The target is a phage tail protein, or possibly one domain of it.

Target sequence: MLKTKTVYQTDPNGLYLYPVEANELALAEGFFNVPYGAHEDQPPAAPAGFVVARIGGAWELAADYREVDLWLVESGESYVPGNEAVVDGVKVSYPGWGVLPAWLTQVEPTPSPAEASA

Starting minibinder sequence: HLKKITLKEALELIIEIIDAQINNPYMSEEEAEEAREEFKEKLEIVLEEGGKEGILEQLDDVIEYLKYLGEGYESNIEALIFVLERAKEEIKKQ

In silico complex, binder last:
């Protein structure tokens, strides 16, 4: 009878998603069909305000900004995690978790006098 | 580790491994469906011809695909590549 093992699936940015079951290969006893981006070691529990991500070959806690209001530092426009932004002519994106890049701020910009009159 | 493997068993191994690697969050639903169709077409050709050379070519293609997936990240697919390489060597003996 073929066995299964629990492995821990990530997304393309390394964010831990959920456990999945990997089946033992029928023709190669002892070898498990582990999906790409899944890892065999169990991630730690994440406290509120954090997620777990695979960084440098290990599970790491990372700050979760996905439900936090963010603004582009240069324009003052609101930023939705995952969207493409252009900073100094370079296309960048922030997944909403991990170290906050320098081009984003949690401080709501002060509107200009013209914008405030609207 | 591997028993002596038949051509049919090699095809079954390829299908089993690829299915798990295509159905994952790293691929969009559209990309995964396109990949499934492409692999299905290649496998149908191999099944119709039944040839050793066709099986070996498909094994090579899958191994190269898995090696590509393993670049730039901690690889959890090295065991699968090992299994496929062993299957390839067993088929060559025939």
């Amino acid at each position: 009878m073929l066995k299964t093992k629990t492995v821990y699936q990530t997304d393309p940015n390394g964010l831990y998603l959920y456990p999945v079951e990997a089946n033992e290969l029928a023709l190669a006893e002892g070898f498990f069909n582990v999906p790409y981006g899944a890892h065999e070691d169990q991630p730690p529990a994440a406290p509120a305000g954090f997620v777990v991500a695979r960084i440098g070959g290990a599970w790491e806690l990372a700050a979760d900004y996905r439900e936090v209001d963010l603004w582009l530092v240069e324009s003052g426009e609101s930023y939705v995690p995952g969207n493409e932004a252009v900073v100094d002519g370079v296309k960048v994106s922030y997944p909403g978790w991990g170290v906050l890049p320098a081009w984003l701020t949690q401080v709501e910009p002060t509107p200009s006098p013209a914008e405030a009159s609207a | 580790h591997l028993k002596k493997i038949t051509l049919k068993e090699a095809l079954e191994l390829i299908i089993e491994i690829i299915d798990a690697q295509i159905n994952n969050p790293y691929m969009s639903e559209e990309e995964a469906e396109e990949a499934r169709e492409e692999f299905k077409e290649k496998l149908e050709i191999v099944l119709e011809e039944g040839g050793k050379e066709g099986i070996l070519e498909q094994l090579d293609d899958v191994i190269e695909y898995l090696k590509y997936l393993g670049e730039g990240y901690e690889s959890n697919i090295e065991a699968l590549i090992f299994v496929l390489e062993r299957a390839k060597e067993e088929i060559k003996k025939q």

All structures and changes in binding described here are computational predictions, and none has been checked by measurement.

Trial 1 makes the edit H1S, which ranks higher than the starting design. At the binder's N-terminus, His1 grazes the target's Phe31, while the smaller Ser1 grazes its Leu27 instead. Elsewhere, binder Tyr73 stops packing against target Tyr36. These contacts do not explain the gain. The variant becomes the reference, the best design so far, on which the next edits are made.

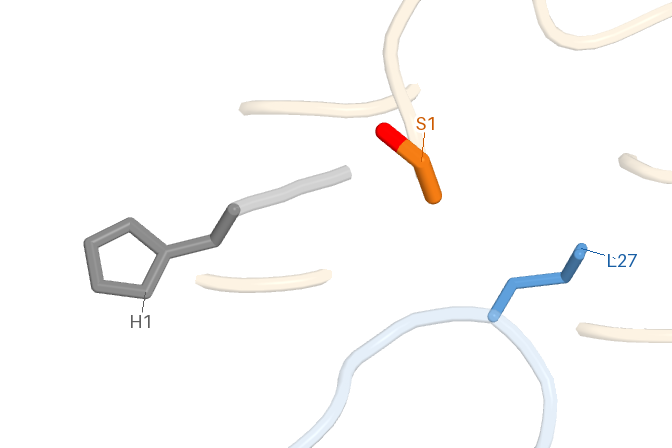
H1S near target Leu27, with the old binder overlaid on the new pose, the old side chain in gray, the new one in orange and the target in blue. Only one of the repeated predictions is pictured each time, with dashes for its possible hydrogen bonds; only those that persist from model to model count as bonds in the text.

Trial 2, E16S, is predicted to weaken binding. Glu16, in the binder's first helix, lies against target Leu25 and hydrogen-bonds through its backbone to target Asn33. Serine keeps that bond and adds another to Asn33, but no longer reaches Leu25. Binder Ile17 also leaves Leu25, and binder Leu2 loses its backbone hydrogen bond with target Leu27. Glutamate's methylene groups can cover a hydrophobic neighbor, which seems to be worth more here than an extra polar contact. The reference keeps Glu16.

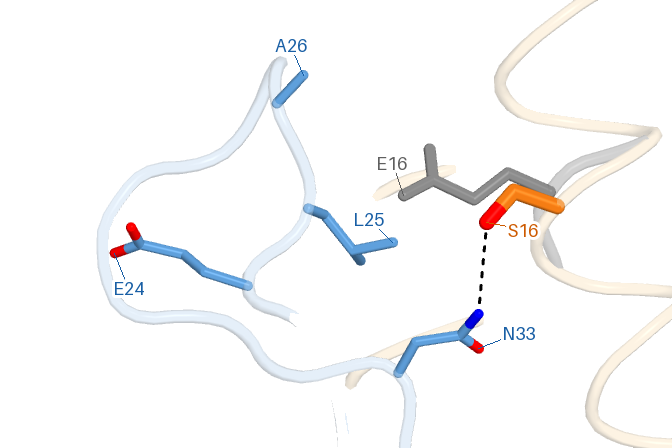
E16S with target Glu24, Leu25, Ala26 and Asn33.

In trial 3, Y26L leaves the ranking about the same. Tyr26, in the binder loop after the first helix, packs against the target's Thr10, Asp11, Pro12, Tyr36 and Gly37, and hydrogen-bonds to Thr10 and the Asp11 backbone. Leucine gives up the hydrogen bonds but still rests on Asp11, Pro12 and Tyr36. That nonpolar contact may be the main contribution of this position. With no gain, the edit is not carried forward.

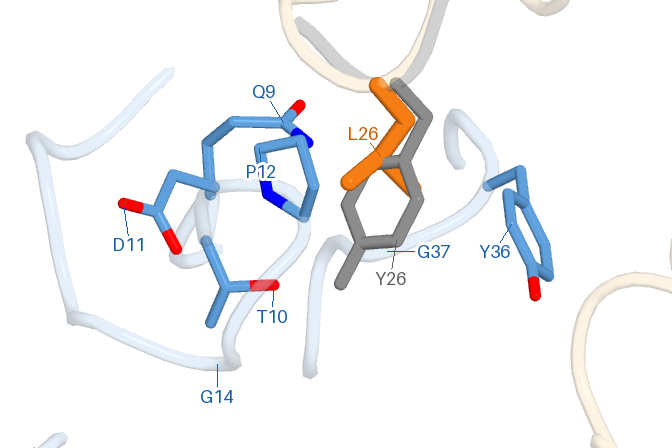
Y26L among target residues including Thr10, Asp11, Pro12 and Tyr36.

Trial 4 tests L69H, and the design ranks far lower. Leu69, in the binder's third helix, packs against target Tyr36, whereas histidine makes only glancing contact. The backbone bond between binder Leu2 and target Leu27 also disappears. A polar imidazole is probably a poor substitute for the aliphatic surface that leucine offers the ring, and the edit is dropped.

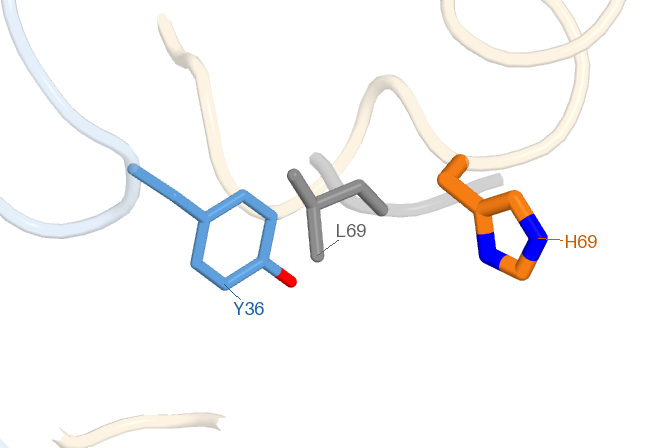
L69H beside target Tyr36.

Trial 5, L69I, ranks lower than the reference. Ile69 has a backbone hydrogen bond to target Tyr36 but lacks leucine's packing on it. Isoleucine is just as nonpolar, but it branches closer to the main chain. Together with the histidine result, this suggests that the position needs the right shape as well as hydrophobicity. Leu69 stays.

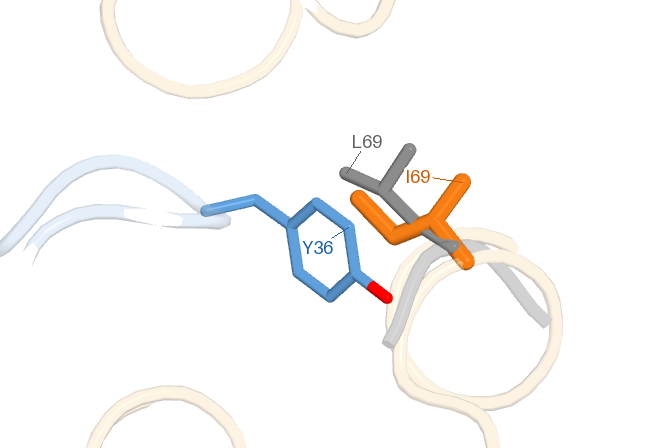
L69I beside target Tyr36.

Trial 6 combines L2T, E74Q and L80D, and is predicted to weaken binding. Thr2 loses both the packing and the backbone bond that Leu2 has with target Leu27. In the loop after the third helix, Gln74 lacks Glu74's hydrogen bond to target His39. Asp80, in the fourth helix, remains only loosely in touch with target Leu25, Phe32 and Asn33, bringing a charge near hydrophobic side chains. Binder Tyr73 regains target Tyr36, but binder Glu16 comes off Leu25. Any of the edits could be responsible, and none is kept.

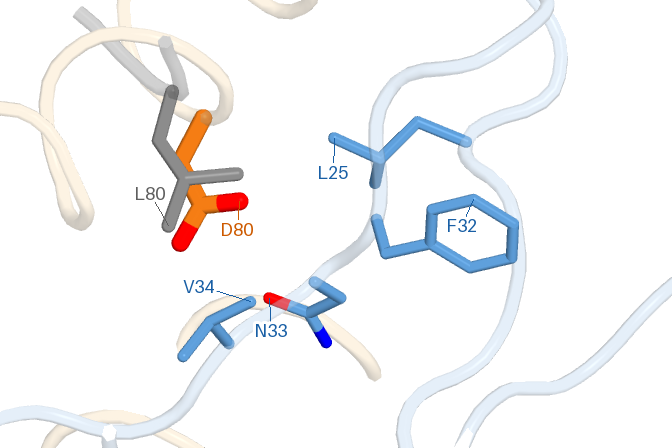
L80D with target Leu25, Phe32, Asn33 and Val34.

With Q21V, Y26I and E74L, trial 7 ranks far lower. In the reference, Gln21 of the binder's first helix packs on target Pro35 and hydrogen-bonds to the backbone of target Val34 and Tyr36. Binder Tyr26 and Glu74 make their own hydrogen bonds, and none of the aliphatic replacements can supply one from its side chain. The variant cannot be placed on the target with confidence, so its contacts are unknown. Since leucine is tolerated at position 26, losing the tyrosine's hydrogen bonds is unlikely to be the whole explanation. The reference is unchanged.

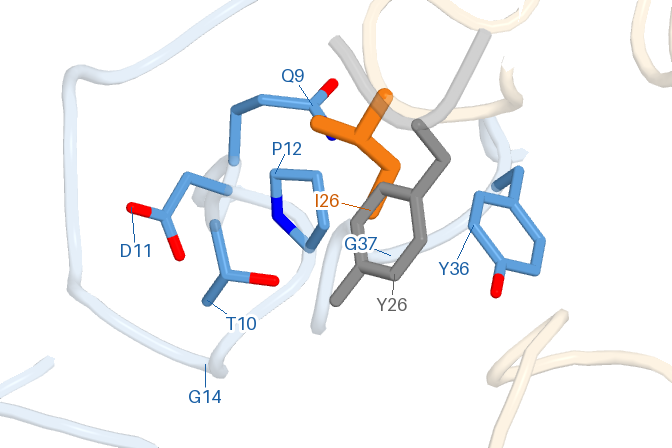
Y26I with target residues including Thr10, Asp11, Pro12 and Tyr36.

Trial 8 introduces I55M, E74G and N76P, which together are predicted to weaken binding greatly. Binder position 55 has no stable target contact before or after. Gly74 loses the bond to target His39, while Pro76 packs on target Asn33 as well as the Val34 that Asn76 touches. The binder shifts, gaining contacts with target Leu27 and Asp11 but losing the Leu2 backbone bond to Leu27, the packing of Glu16 on Leu25 and that of Gln21 on Pro35. Glycine and proline in one short loop may alter its shape, although their effects cannot be separated from that of Met55. The set is discarded.

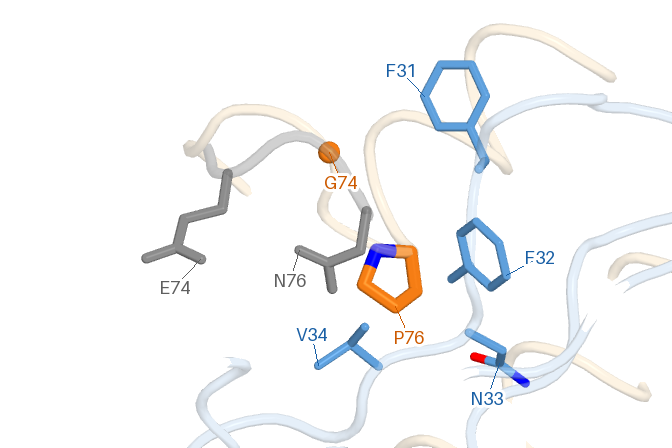
N76P and E74G with target Phe31, Phe32, Asn33 and Val34, the old binder overlaid on the new pose.

In trial 9, P25H and G70F rank far below the reference. The binder's loop residue Pro25 packs on Gln9 and Leu17 in the target's strands, and Gly70, in the third helix, just brushes target Tyr36. No reliable pose emerges for the variant. Both replacements add a bulky ring close to the target, so crowding is plausible, but either could be the cause. Neither is retained.

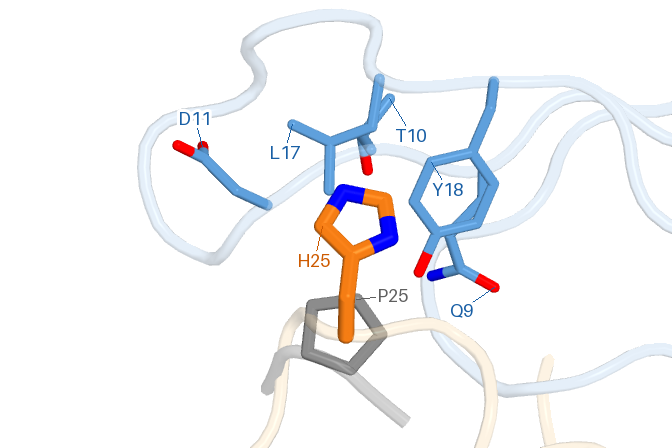
P25H near target Gln9, Asp11 and Leu17, with the variant overlaid on the earlier design's pose.

Trial 10 pairs A20L with L80Y, and a large loss of binding is predicted. Binder Ala20, in the first helix, lightly touches target Asn33 and Pro35, while binder Leu80 skims the target's Leu25 and Phe32 to Val34. Again the variant's position on the target is uncertain. Enlarging both side chains beside the same target loop may overfill the space, and the reference stands.

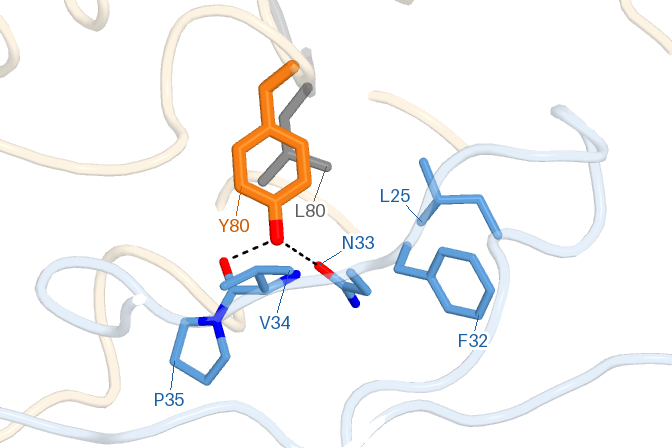
L80Y with target Leu25, Phe32, Asn33, Val34 and Pro35.

Trial 11, E9L with N76T, ranks far lower. Glu9, in the binder's first helix, packs on target Leu27, and Asn76 on target Val34, but neither replacement holds a steady contact. Binder Leu2 and Ile5 also come away from Leu27, including the Leu2 backbone bond. The N-terminal grip on Leu27 thus appears to come apart despite a more hydrophobic residue at position 9, though Thr76 may share the blame. Both edits are dropped.

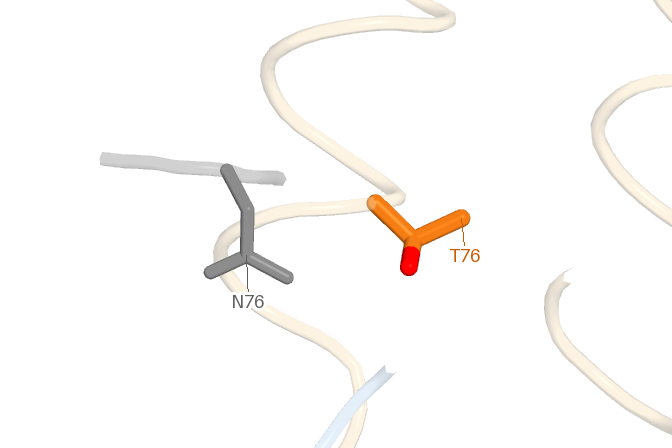
N76T, with the old binder overlaid on the new pose and no target residue near enough to be drawn.

Trial 12 brings together A20V, N24T and G72K, and is predicted to strengthen binding. Val20 packs on target Asn33 and Pro35, which alanine only brushes. In the following loop, Thr24 similarly turns Asn24's faint contact with target Tyr36 into packing. Position 72, in the third helix, has no steady target contact either way. Binder Glu16 gains a hydrogen bond to the backbone of target Ala26, while binder Tyr73 and Leu80 settle against target Tyr36 and Asn33, respectively. Small branched side chains plausibly fill gaps along this target loop, though no edit is tested alone. All three enter the reference.

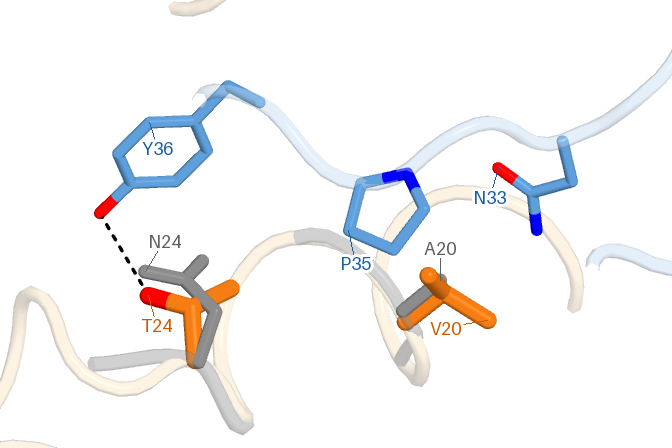
A20V and N24T with target Asn33, Pro35 and Tyr36.

For trial 13, V20D and Q21Y, the ranking falls sharply. Asp20 packs on and hydrogen-bonds to target Asn33 but loses valine's contact with Pro35. Tyr21 rests on target Pro35 and Tyr36, without Gln21's hydrogen bonds to Asn33 and the Val34 and Tyr36 backbone. Binder Ile17 and Ile77 also lose their packing on target Leu25 and Tyr36, respectively. Placing a charge in a snug site and removing a well-paired amide could both be costly. Val20 and Gln21 remain.

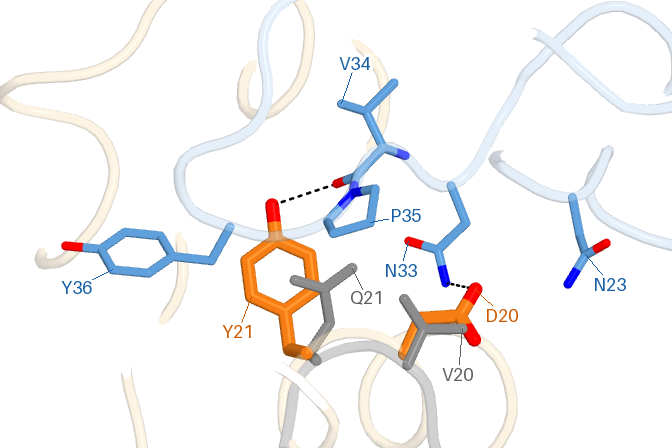
Q21Y and V20D with target residues including Asn33, Val34, Pro35 and Tyr36.

Trial 14, I77P, is predicted to leave binding essentially unchanged. Ile77, in the loop before the binder's fourth helix, packs on target Tyr36. Proline has no lasting target contact, and binder Leu80 leaves target Asn33. Meanwhile, binder Glu74 gains packing on target Arg54 and hydrogen bonds involving target His39 and Gly56, which may offset the losses. The reference keeps Ile77.

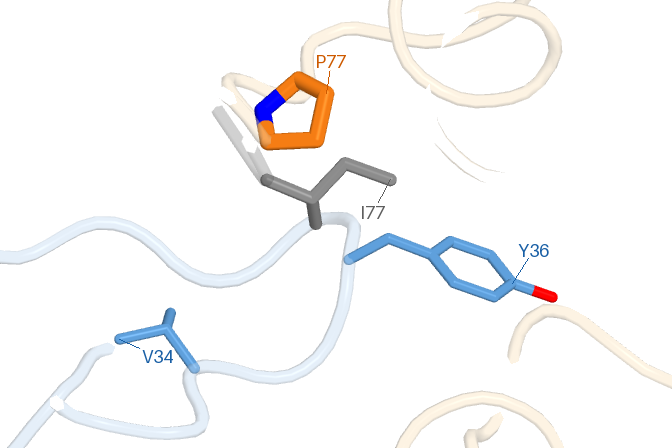
I77P with target Val34 and Tyr36.

In trial 15, P25V ranks about level with the reference. Valine retains proline's packing on target Gln9 but not on Leu17. Binder Asn23 gains contact with target Tyr36, and binder Tyr26 bonds to the backbone of target Thr10, while binder Ile17 loses target Leu25. Another compact nonpolar residue seems able to stand in for the proline, but the edit is not adopted.

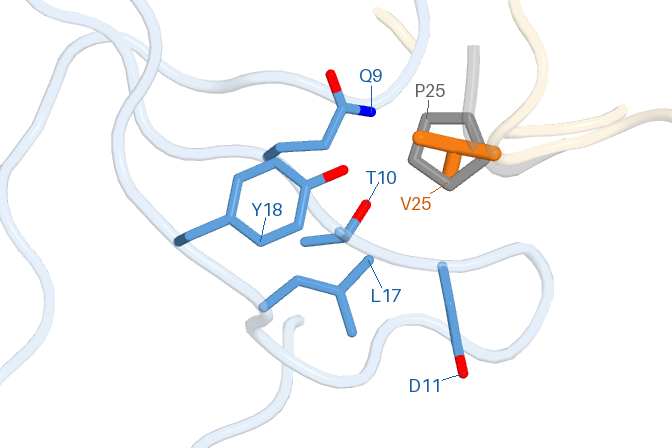
P25V with target residues including Gln9, Asp11 and Leu17.

Trial 16 makes E9M and Q21W, and weaker binding is predicted. Met9 packs on target Leu27 as Glu9 does. Trp21 packs on target Pro35 and Tyr36 and keeps the hydrogen bond to the Val34 backbone, but loses those to Asn33 and the Tyr36 backbone. Binder Ile17 and Leu80 come off target Leu25 and Asn33, respectively. The contacts point toward position 21, where an indole can donate a hydrogen bond but cannot match an amide that both donates and accepts. Met9 is not ruled out, however, and neither edit is kept.

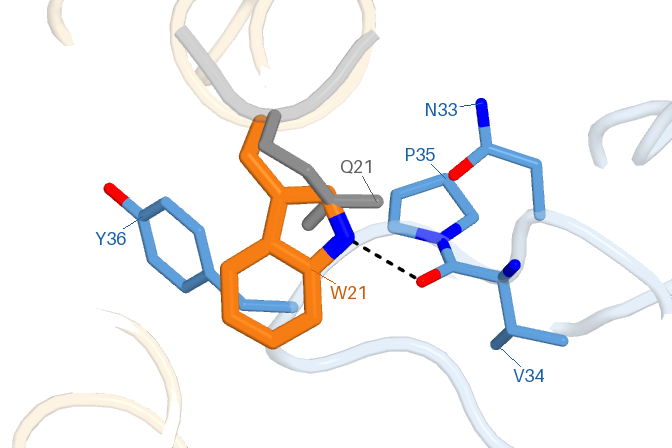
Q21W with target Asn33, Val34, Pro35 and Tyr36.

Trial 17, Y65F with S75E, ranks higher. Position 65, in the binder's third helix, has no stable target contact with either ring. In the following loop, Ser75 packs on target Tyr36 and bonds to the Gly37 backbone, whereas Glu75 bonds to Tyr36 through its own backbone. Binder Leu13, Thr24 and Pro25 gain packing on target Leu25, Pro35 and Asp11, respectively, while binder Leu80 leaves Asn33. The benefit may come indirectly from a subtly different fit, and it cannot be assigned to either edit. Both are carried forward.

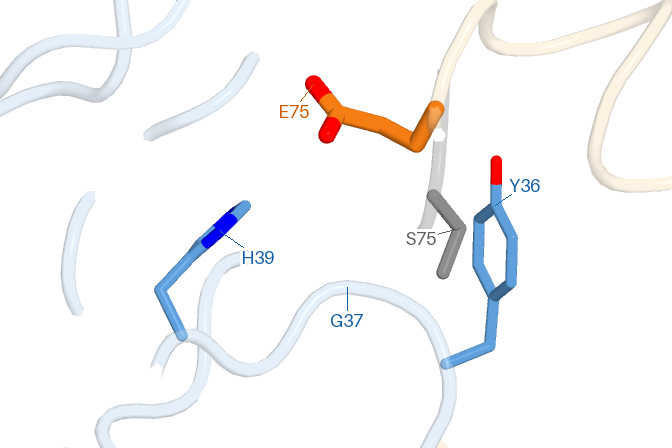
S75E with target Tyr36, Gly37 and His39.

This last reference is the best design overall. It carries H1S, A20V, N24T, Y65F, G72K and S75E, ranks far higher than the start, and has a confidently predicted interface.

Final sequence: SLKKITLKEALELIIEIIDVQINTPYMSEEEAEEAREEFKEKLEIVLEEGGKEGILEQLDDVIEFLKYLGEKYEENIEALIFVLERAKEEIKKQ

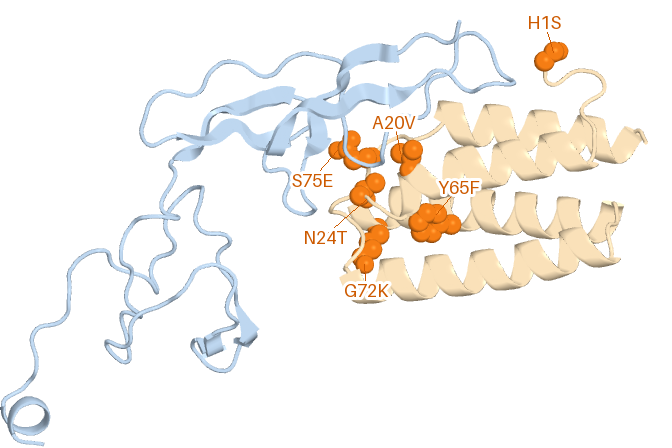
The whole final complex, with the target in pale blue, the binder in pale orange and the side chains that differ from the start as orange spheres.

The predictions favor a binder that fits closely along the target's loop residues from Leu25 to Tyr36. At one end, binder Ser1 and Leu2 make backbone hydrogen bonds with target Leu27, while Ile5 and Glu9 pack against it. Binder Leu13, Glu16, Ile17 and Val83 cover target Leu25, and Phe82 and Val83 meet target Phe31. These sites appear to want nonpolar surface, including the stem of a long polar side chain such as Glu16.

Along target Asn33 to Tyr36, the favored binder has small branched residues at positions 20 and 24 and a hydrogen-bonding glutamine at 21. Every variant lacking Gln21 ranks lower, although each carries other edits too. The clearest single preference is for leucine at binder position 69, against target Tyr36. Binder positions 25, 26 and 77 are more forgiving, accepting valine, leucine and proline, respectively.

The predictions argue against shortening binder Glu16 to serine or replacing Leu69 with a polar or differently branched residue. More tentatively, since the evidence comes from combined edits, they disfavor bulky rings at binder positions 21, 25, 70 and 80, aspartate at 20 or 80, and changes that loosen the N-terminal hold on target Leu27.